Substitutions in a minibinder against Arabidopsis prolyl 4-hydroxylase 1

The target is the Fe2OG dioxygenase domain of prolyl 4-hydroxylase 1 from Arabidopsis thaliana.

Target sequence: NGELIQVLRYEPQQFYKPHHDYFADTFNLKRGGQRVATMLMYLTDDVEGGETYFPLAGDGDCTCGGKIMKGISVKPTKGDAVLFWSMGLDGQSDPRSIHGGCEVLSGEKWSATKWMRQ

Starting binder sequence: GEFIFRIGGFEVEIIAIDPDDDFFDLLSNIFIIIRARRLPPDEDDNEEEEEIEFIDIFEEIMDSLEKLFEEAER

All structures and outcomes here are computed predictions, untested by experiment.

Variant 1. The starting binder is the first reference, and the substitution is L to Y at position 65, in its helix. L65 only grazes target L83 and M116. Predicted binding comes out level with the reference. Y65 rests against target L83, so there seems to be room for a ring but little reward for it.

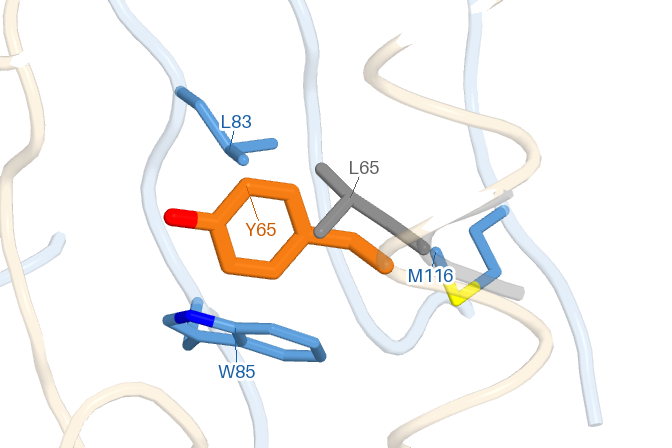
L to Y at position 65, with the old side chain in gray, the new one in orange, and target L83, W85 and M116 in blue. Each close-up shows one of several predicted models, with close polar atoms joined by dashes; some don't hold up in repeat predictions, and the text doesn't count them.

Variant 2. The helix takes I to E at position 52 and E to K at position 66. I52 has no lasting contact with the target, while E66 lies against target M116 and hydrogen-bonds to the backbone of N1. Adding the pair is expected to make little difference to binding. E52 also stays out of the interface, and K66 keeps the M116 contact while bonding to the backbone of target R117. One hydrogen bond plausibly stands in for the other.

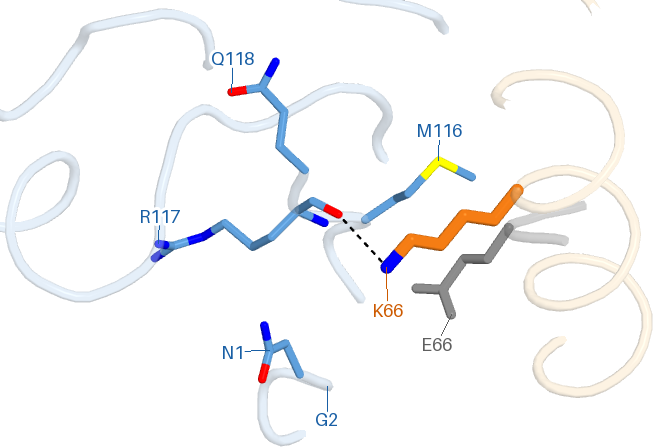
E to K at position 66, with target N1, G2, M116, R117 and Q118.

Variant 3. The binder strand that pairs with the target is altered by I to Y at position 33 and A to H at position 36. I33 touches target V74, and A36 shares a backbone hydrogen bond with target G79. The predicted grip loosens drastically. No reliable bound arrangement emerges, so there are no new contacts to read. A bulky ring may keep the strands from closing up, but either substitution could be responsible.

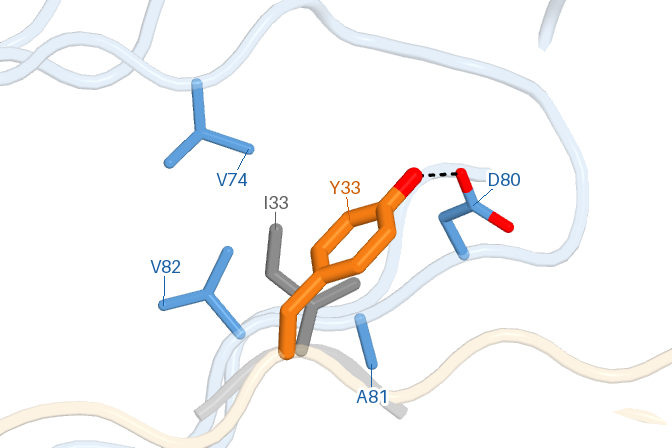
I to Y at position 33, with target V74, D80, A81 and V82.

Variant 4. Next come I to L at position 33, which touches target V74, and E to D at position 66, which reaches target N1 and M116. Swapped into the reference, they leave modelled binding about the same. L33 leans on target D80 instead, while D66, one methylene shorter, loses steady contact with the target. The contacts of E66 therefore look dispensable, unless gains elsewhere hide their loss.

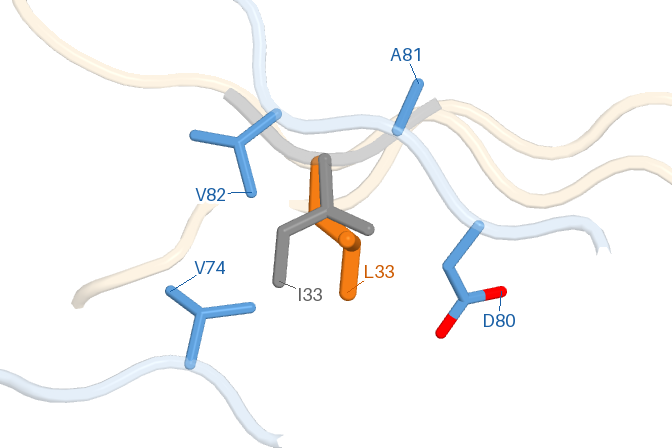
I to L at position 33, with target V74, D80, A81 and V82.

Variant 5. This combines L to Q at position 27, in a binder loop, with L to Y at position 65. L27 brushes target W85, and L65 brushes target L83 and M116. The prediction places the variant alongside the reference. Q27 meets target L89 and Y65 lies against target L83 and W85, but binder I30 loses its backbone hydrogen bond with W85. The gains and the loss may cancel.

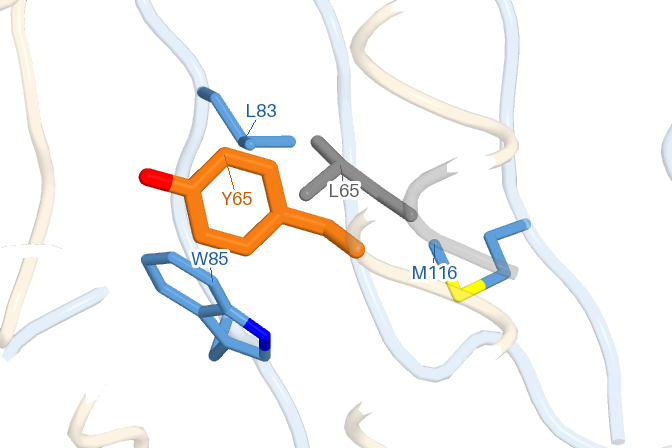
L to Y at position 65, with target L83, W85 and M116.

Variant 6. The strand receives I to V at position 32 and I to K at position 34. Both isoleucines touch target L83, I34 also touches target M39, and their backbones pair with target L83 and A81 respectively. Binding is predicted to be roughly unchanged. The binder shifts, however: V32 moves to target V74, K34 forms a salt bridge with target D80, and both lose their backbone pairing. New polar contacts, including a bridge from binder D18 to target R96, may compensate, so a level result can conceal a different fit.

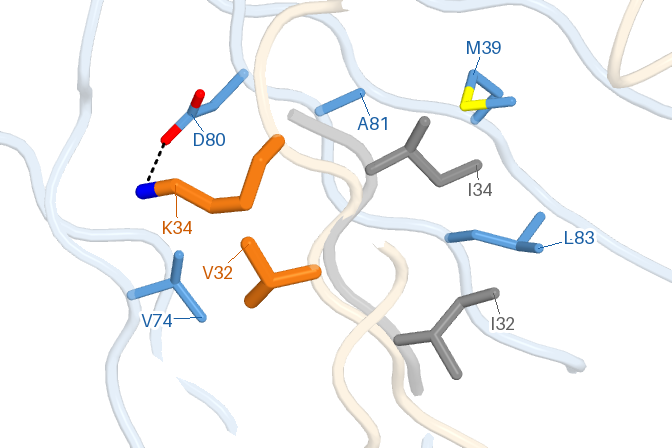
I to K at position 34 and I to V at position 32, with target M39, V74, D80, A81 and L83.

Variant 7. The binder's helix is altered by F to R at position 54, where the ring lies against target K78 and G79. Its modelled grip tightens, and this becomes the reference. R54 keeps the G79 contact, binder L26 gains a backbone hydrogen bond to target W85, and binder E59 and M62 add packing against target K114 and W115 respectively. A flexible, polar side chain probably suits this polar edge better than a ring does. R54 shows no salt bridge, so charge pairing is not an evident cause.

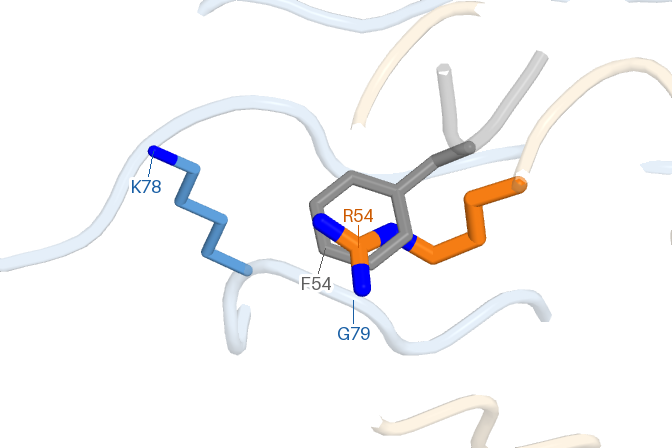
F to R at binder position 54, with target K78 and G79.

Variant 8. Where the binder's loop enters the strand, the substitutions are I to P at position 30 and F to V at position 31. I30 touches target R96 and S97 and pairs with the backbone of W85, while F31 sits among target F54, I72, V82 and F84. Together they boost predicted binding, and both are carried forward. P30 retains the W85 bond and R96 contact, while V31 reaches only target F54 and I72. The reduced contact does not explain the gain. Proline restricts the backbone and valine favors strands, so either might help hold the segment in its bound shape.

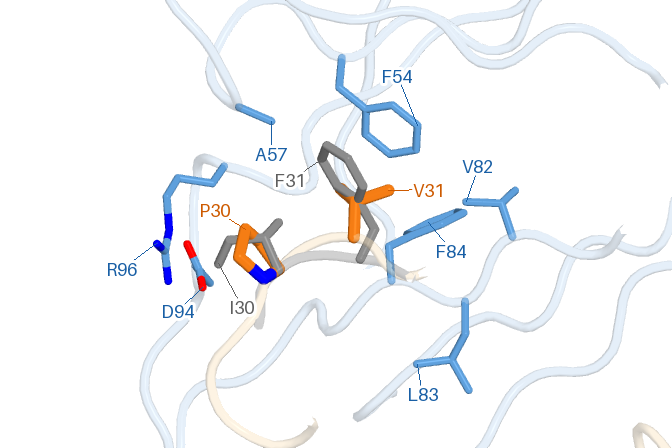
F to V at position 31 and I to P at position 30, with target F54, A57, V82, L83, F84, D94 and R96.

Variant 9. The single substitution is I to V at position 34, a strand residue that touches target M39 and pairs with the backbone of A81. Computed binding ranks level with the reference. V34 preserves both interactions, which suggests that a smaller branched hydrophobic side chain is enough here.

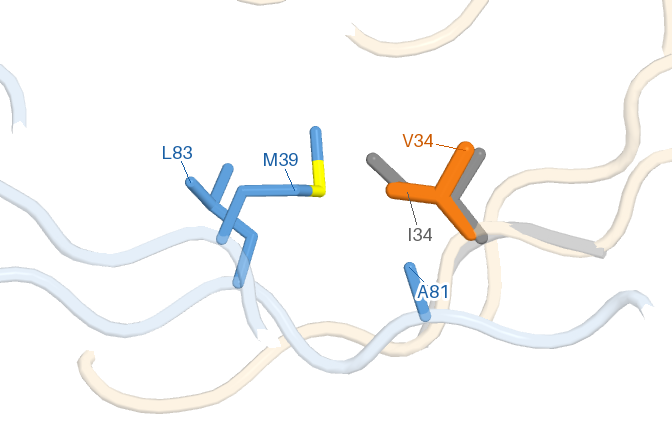
I to V at position 34, with target M39, A81 and L83.

Variant 10. Here L to Q at position 27 accompanies E to I at position 59. L27 now rests on target W85, while E59, in the helix, touches target I5 and forms a salt bridge with K114. Adding the pair is expected to weaken binding. Q27 contacts target W85 and L89, and I59 still touches I5 and K114 but cannot pair with the charge. Binder L65 also loses target W85, and binder F69 loses target G88 and L89. These losses may add up, though neither substitution can be blamed alone.

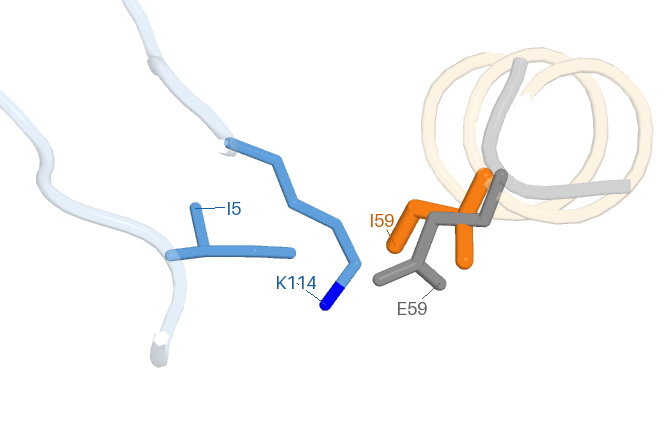
E to I at position 59, with target I5 and K114.

Variant 11. The helix is altered by R to K at position 54 and I to L at position 55, which contact target G79 and M41 respectively. The predicted hold on the target loosens. L55 stays on M41, but K54 only skims G79, and binder I34 and F58 lose contact with target M39 and D80 respectively. Charge and hydrophobicity are largely conserved, so side-chain shape probably matters at one or both positions.

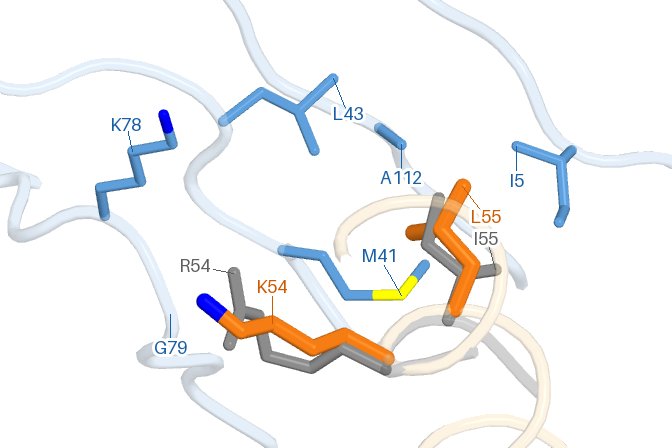
I to L at position 55 and R to K at position 54, with target I5, M41, L43, K78, G79 and A112.

Variant 12. The substitutions are S to E at position 28, in the loop, and E to M at position 73, near the helix's end. S28 makes a backbone hydrogen bond to target R96, and E73 grazes target M87, L89, G91 and Q118. Swapped in, they improve modelled binding and give the new reference. E28 keeps the bond and also reaches target L89, while M73 remains in only faint contact. The added loop packing could help, as could removing a charge near hydrophobic residues, but the two effects are not separated.

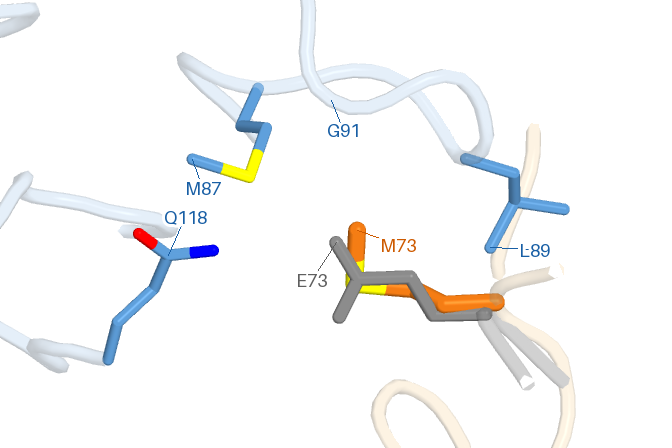
E to M at position 73, with target M87, L89, G91 and Q118.

Variant 13. This pairs A to R at position 36 with E to T at position 66. A36 bonds to the backbone of target G79, and E66 contacts target N1 and M116. The prediction puts it far below the reference. R36 keeps the backbone bond, and T66 touches target W85 and M116 but gives up N1. Binder E47 loses a salt bridge with target K78, and binder E51 leaves target L43. Since position 66 has tolerated other residues, the likelier cause is a long, positive arginine crowding the region near K78.

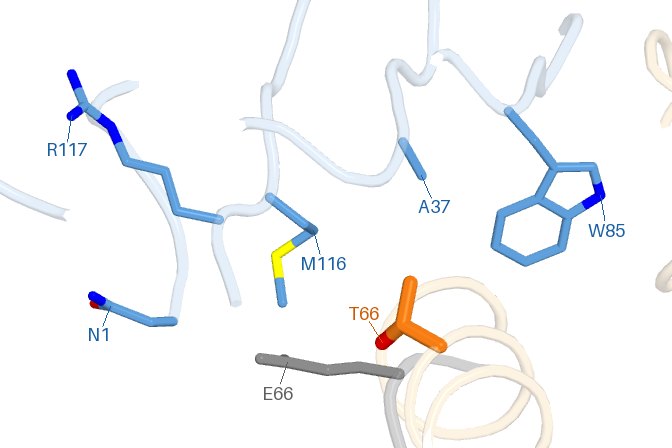
E to T at position 66, with target N1, A37, W85, M116 and R117.

Variant 14. Now I to V at position 34 comes with D to E at position 63. I34 touches target M39 and L83 and pairs with A81, whereas D63, in the helix, has no stable target partner. The expected affinity is about the same. V34 keeps the backbone bond without the side-chain contacts, and E63 remains unengaged. Close packing at position 34 thus seems to contribute little.

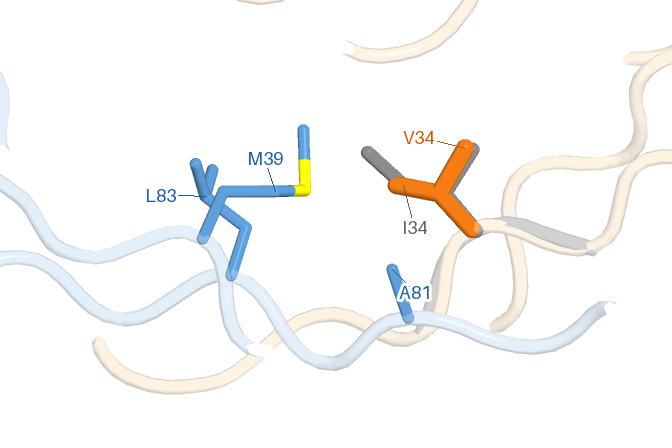
I to V at position 34, with target M39, A81 and L83.

Variant 15. The helix is altered by E to I at position 59 and E to K at position 66. E59 touches target I5 and bridges to K114, and E66 contacts target N1 and M116. The computed grip stays much as it was. I59 hardly reaches I5, while K66 keeps M116 and bonds to the backbone of target R117. The salt bridge is apparently expendable in this setting, which cautions against pinning variant 10 on its loss alone.

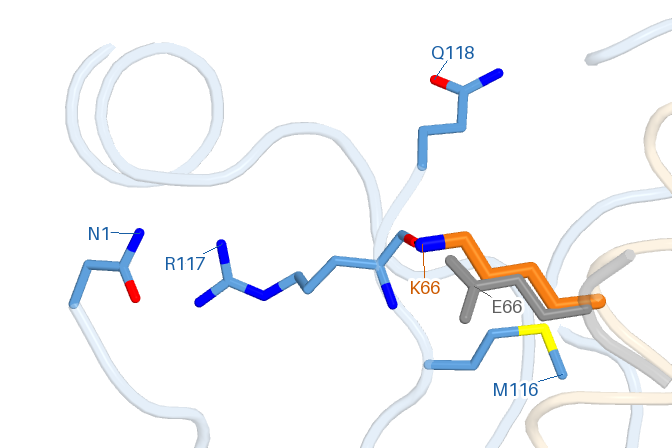
E to K at position 66, with target N1, M116, R117 and Q118.

Variant 16. The strand takes R to V at position 35 and A to M at position 36. R35 forms a salt bridge with target D80, and A36 pairs with the backbone of target G79. Placed in the reference, these severely impair predicted binding. V35 touches D80 without offsetting its charge, and M36 loses the backbone bond, only brushing G79 and D80. Either loss could matter, though this again links a larger residue at position 36 with a steep drop.

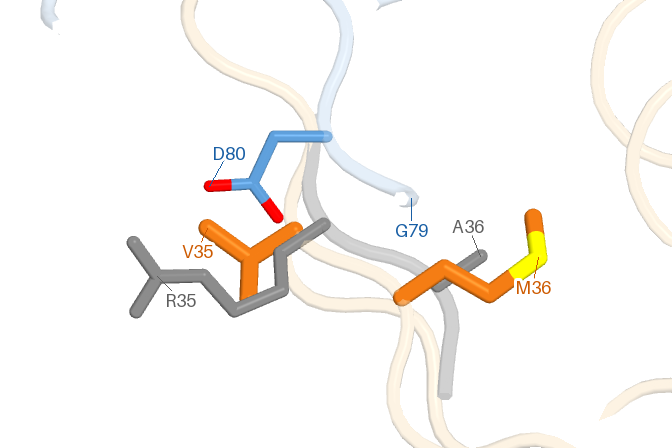
R to V at position 35 and A to M at position 36, with target G79 and D80.

Variant 17. This joins I to V at position 32, whose backbone pairs with target L83, and E to K at position 66, which contacts target N1 and M116. Modelling places it on a par with the reference. V32 keeps the pairing and adds side-chain contact with L83, while K66 again touches M116 and bonds to target R117. Both appear to be even exchanges.

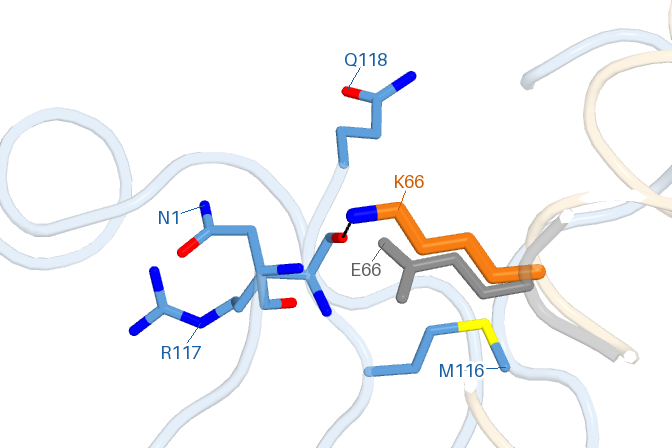
E to K at position 66, with target N1, M116, R117 and Q118.

Variant 18. The substitution is E to Q at position 51, a helix residue lying against target L43. Adding it is predicted to leave binding about where it is. Q51 keeps that contact and gains a hydrogen bond to the L43 backbone. Such a bond may simply replace one to water, for little net benefit.

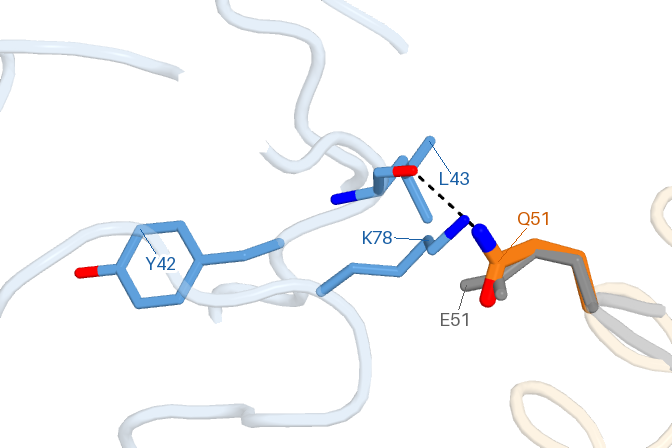
E to Q at position 51, with target Y42, L43 and K78.

The best design overall is variant 12, which carries S to E at position 28, I to P at position 30, F to V at position 31, F to R at position 54 and E to M at position 73. It is predicted to bind far better than the starting design, and its interface is modelled with confidence.

Final binder sequence: GEFIFRIGGFEVEIIAIDPDDDFFDLLENPVIIIRARRLPPDEDDNEEEEEIERIDIFEEIMDSLEKLFEEAMR

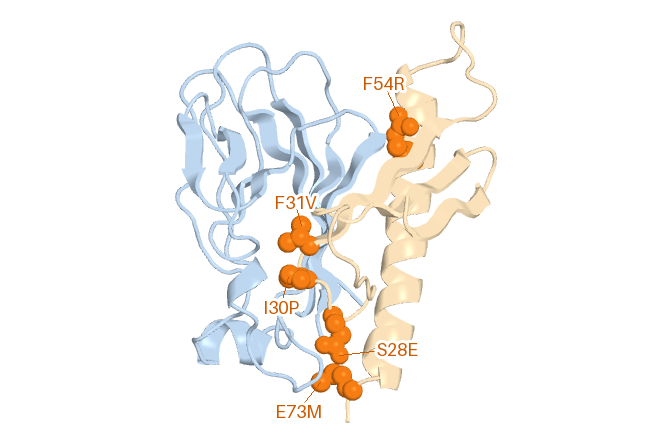
The whole final complex, with the target in pale blue, the binder in pale orange and the side chains that differ from the start as orange spheres.

The predictions favor a binder that lays a strand along the target, with positions 30, 32, 34 and 36 hydrogen-bonded to the backbone of target W85, L83, A81 and G79. They prefer proline at 30 together with valine at 31, and aliphatic side chains serve well at 32 to 34, with some latitude in size. Binder R35 supplies a positive partner for target D80, and position 36 is best kept small. In the preceding loop, binder L27 and E28 cover target W85 and L89, with E28 favored in combination with M73.

Beside the strand, the favored designs present a hydrophobic helix face: binder I55, F58, M62, L65 and F69 cover target M41, M39, M116, L83, W85 and L89, although F58, M62 and F69 are never varied. Arginine is preferred over phenylalanine at binder position 54, and binder E59 pairs with target K114 without appearing essential. Positions 51, 52, 63, 65 and 66 can accept some change with little predicted effect. The predictions disfavor K54 with L55 and Q27 with I59 in the binder. Above all they argue against bulk at the end of the strand, since every variant that enlarges A36, each alongside a second substitution, is predicted to bind far more weakly.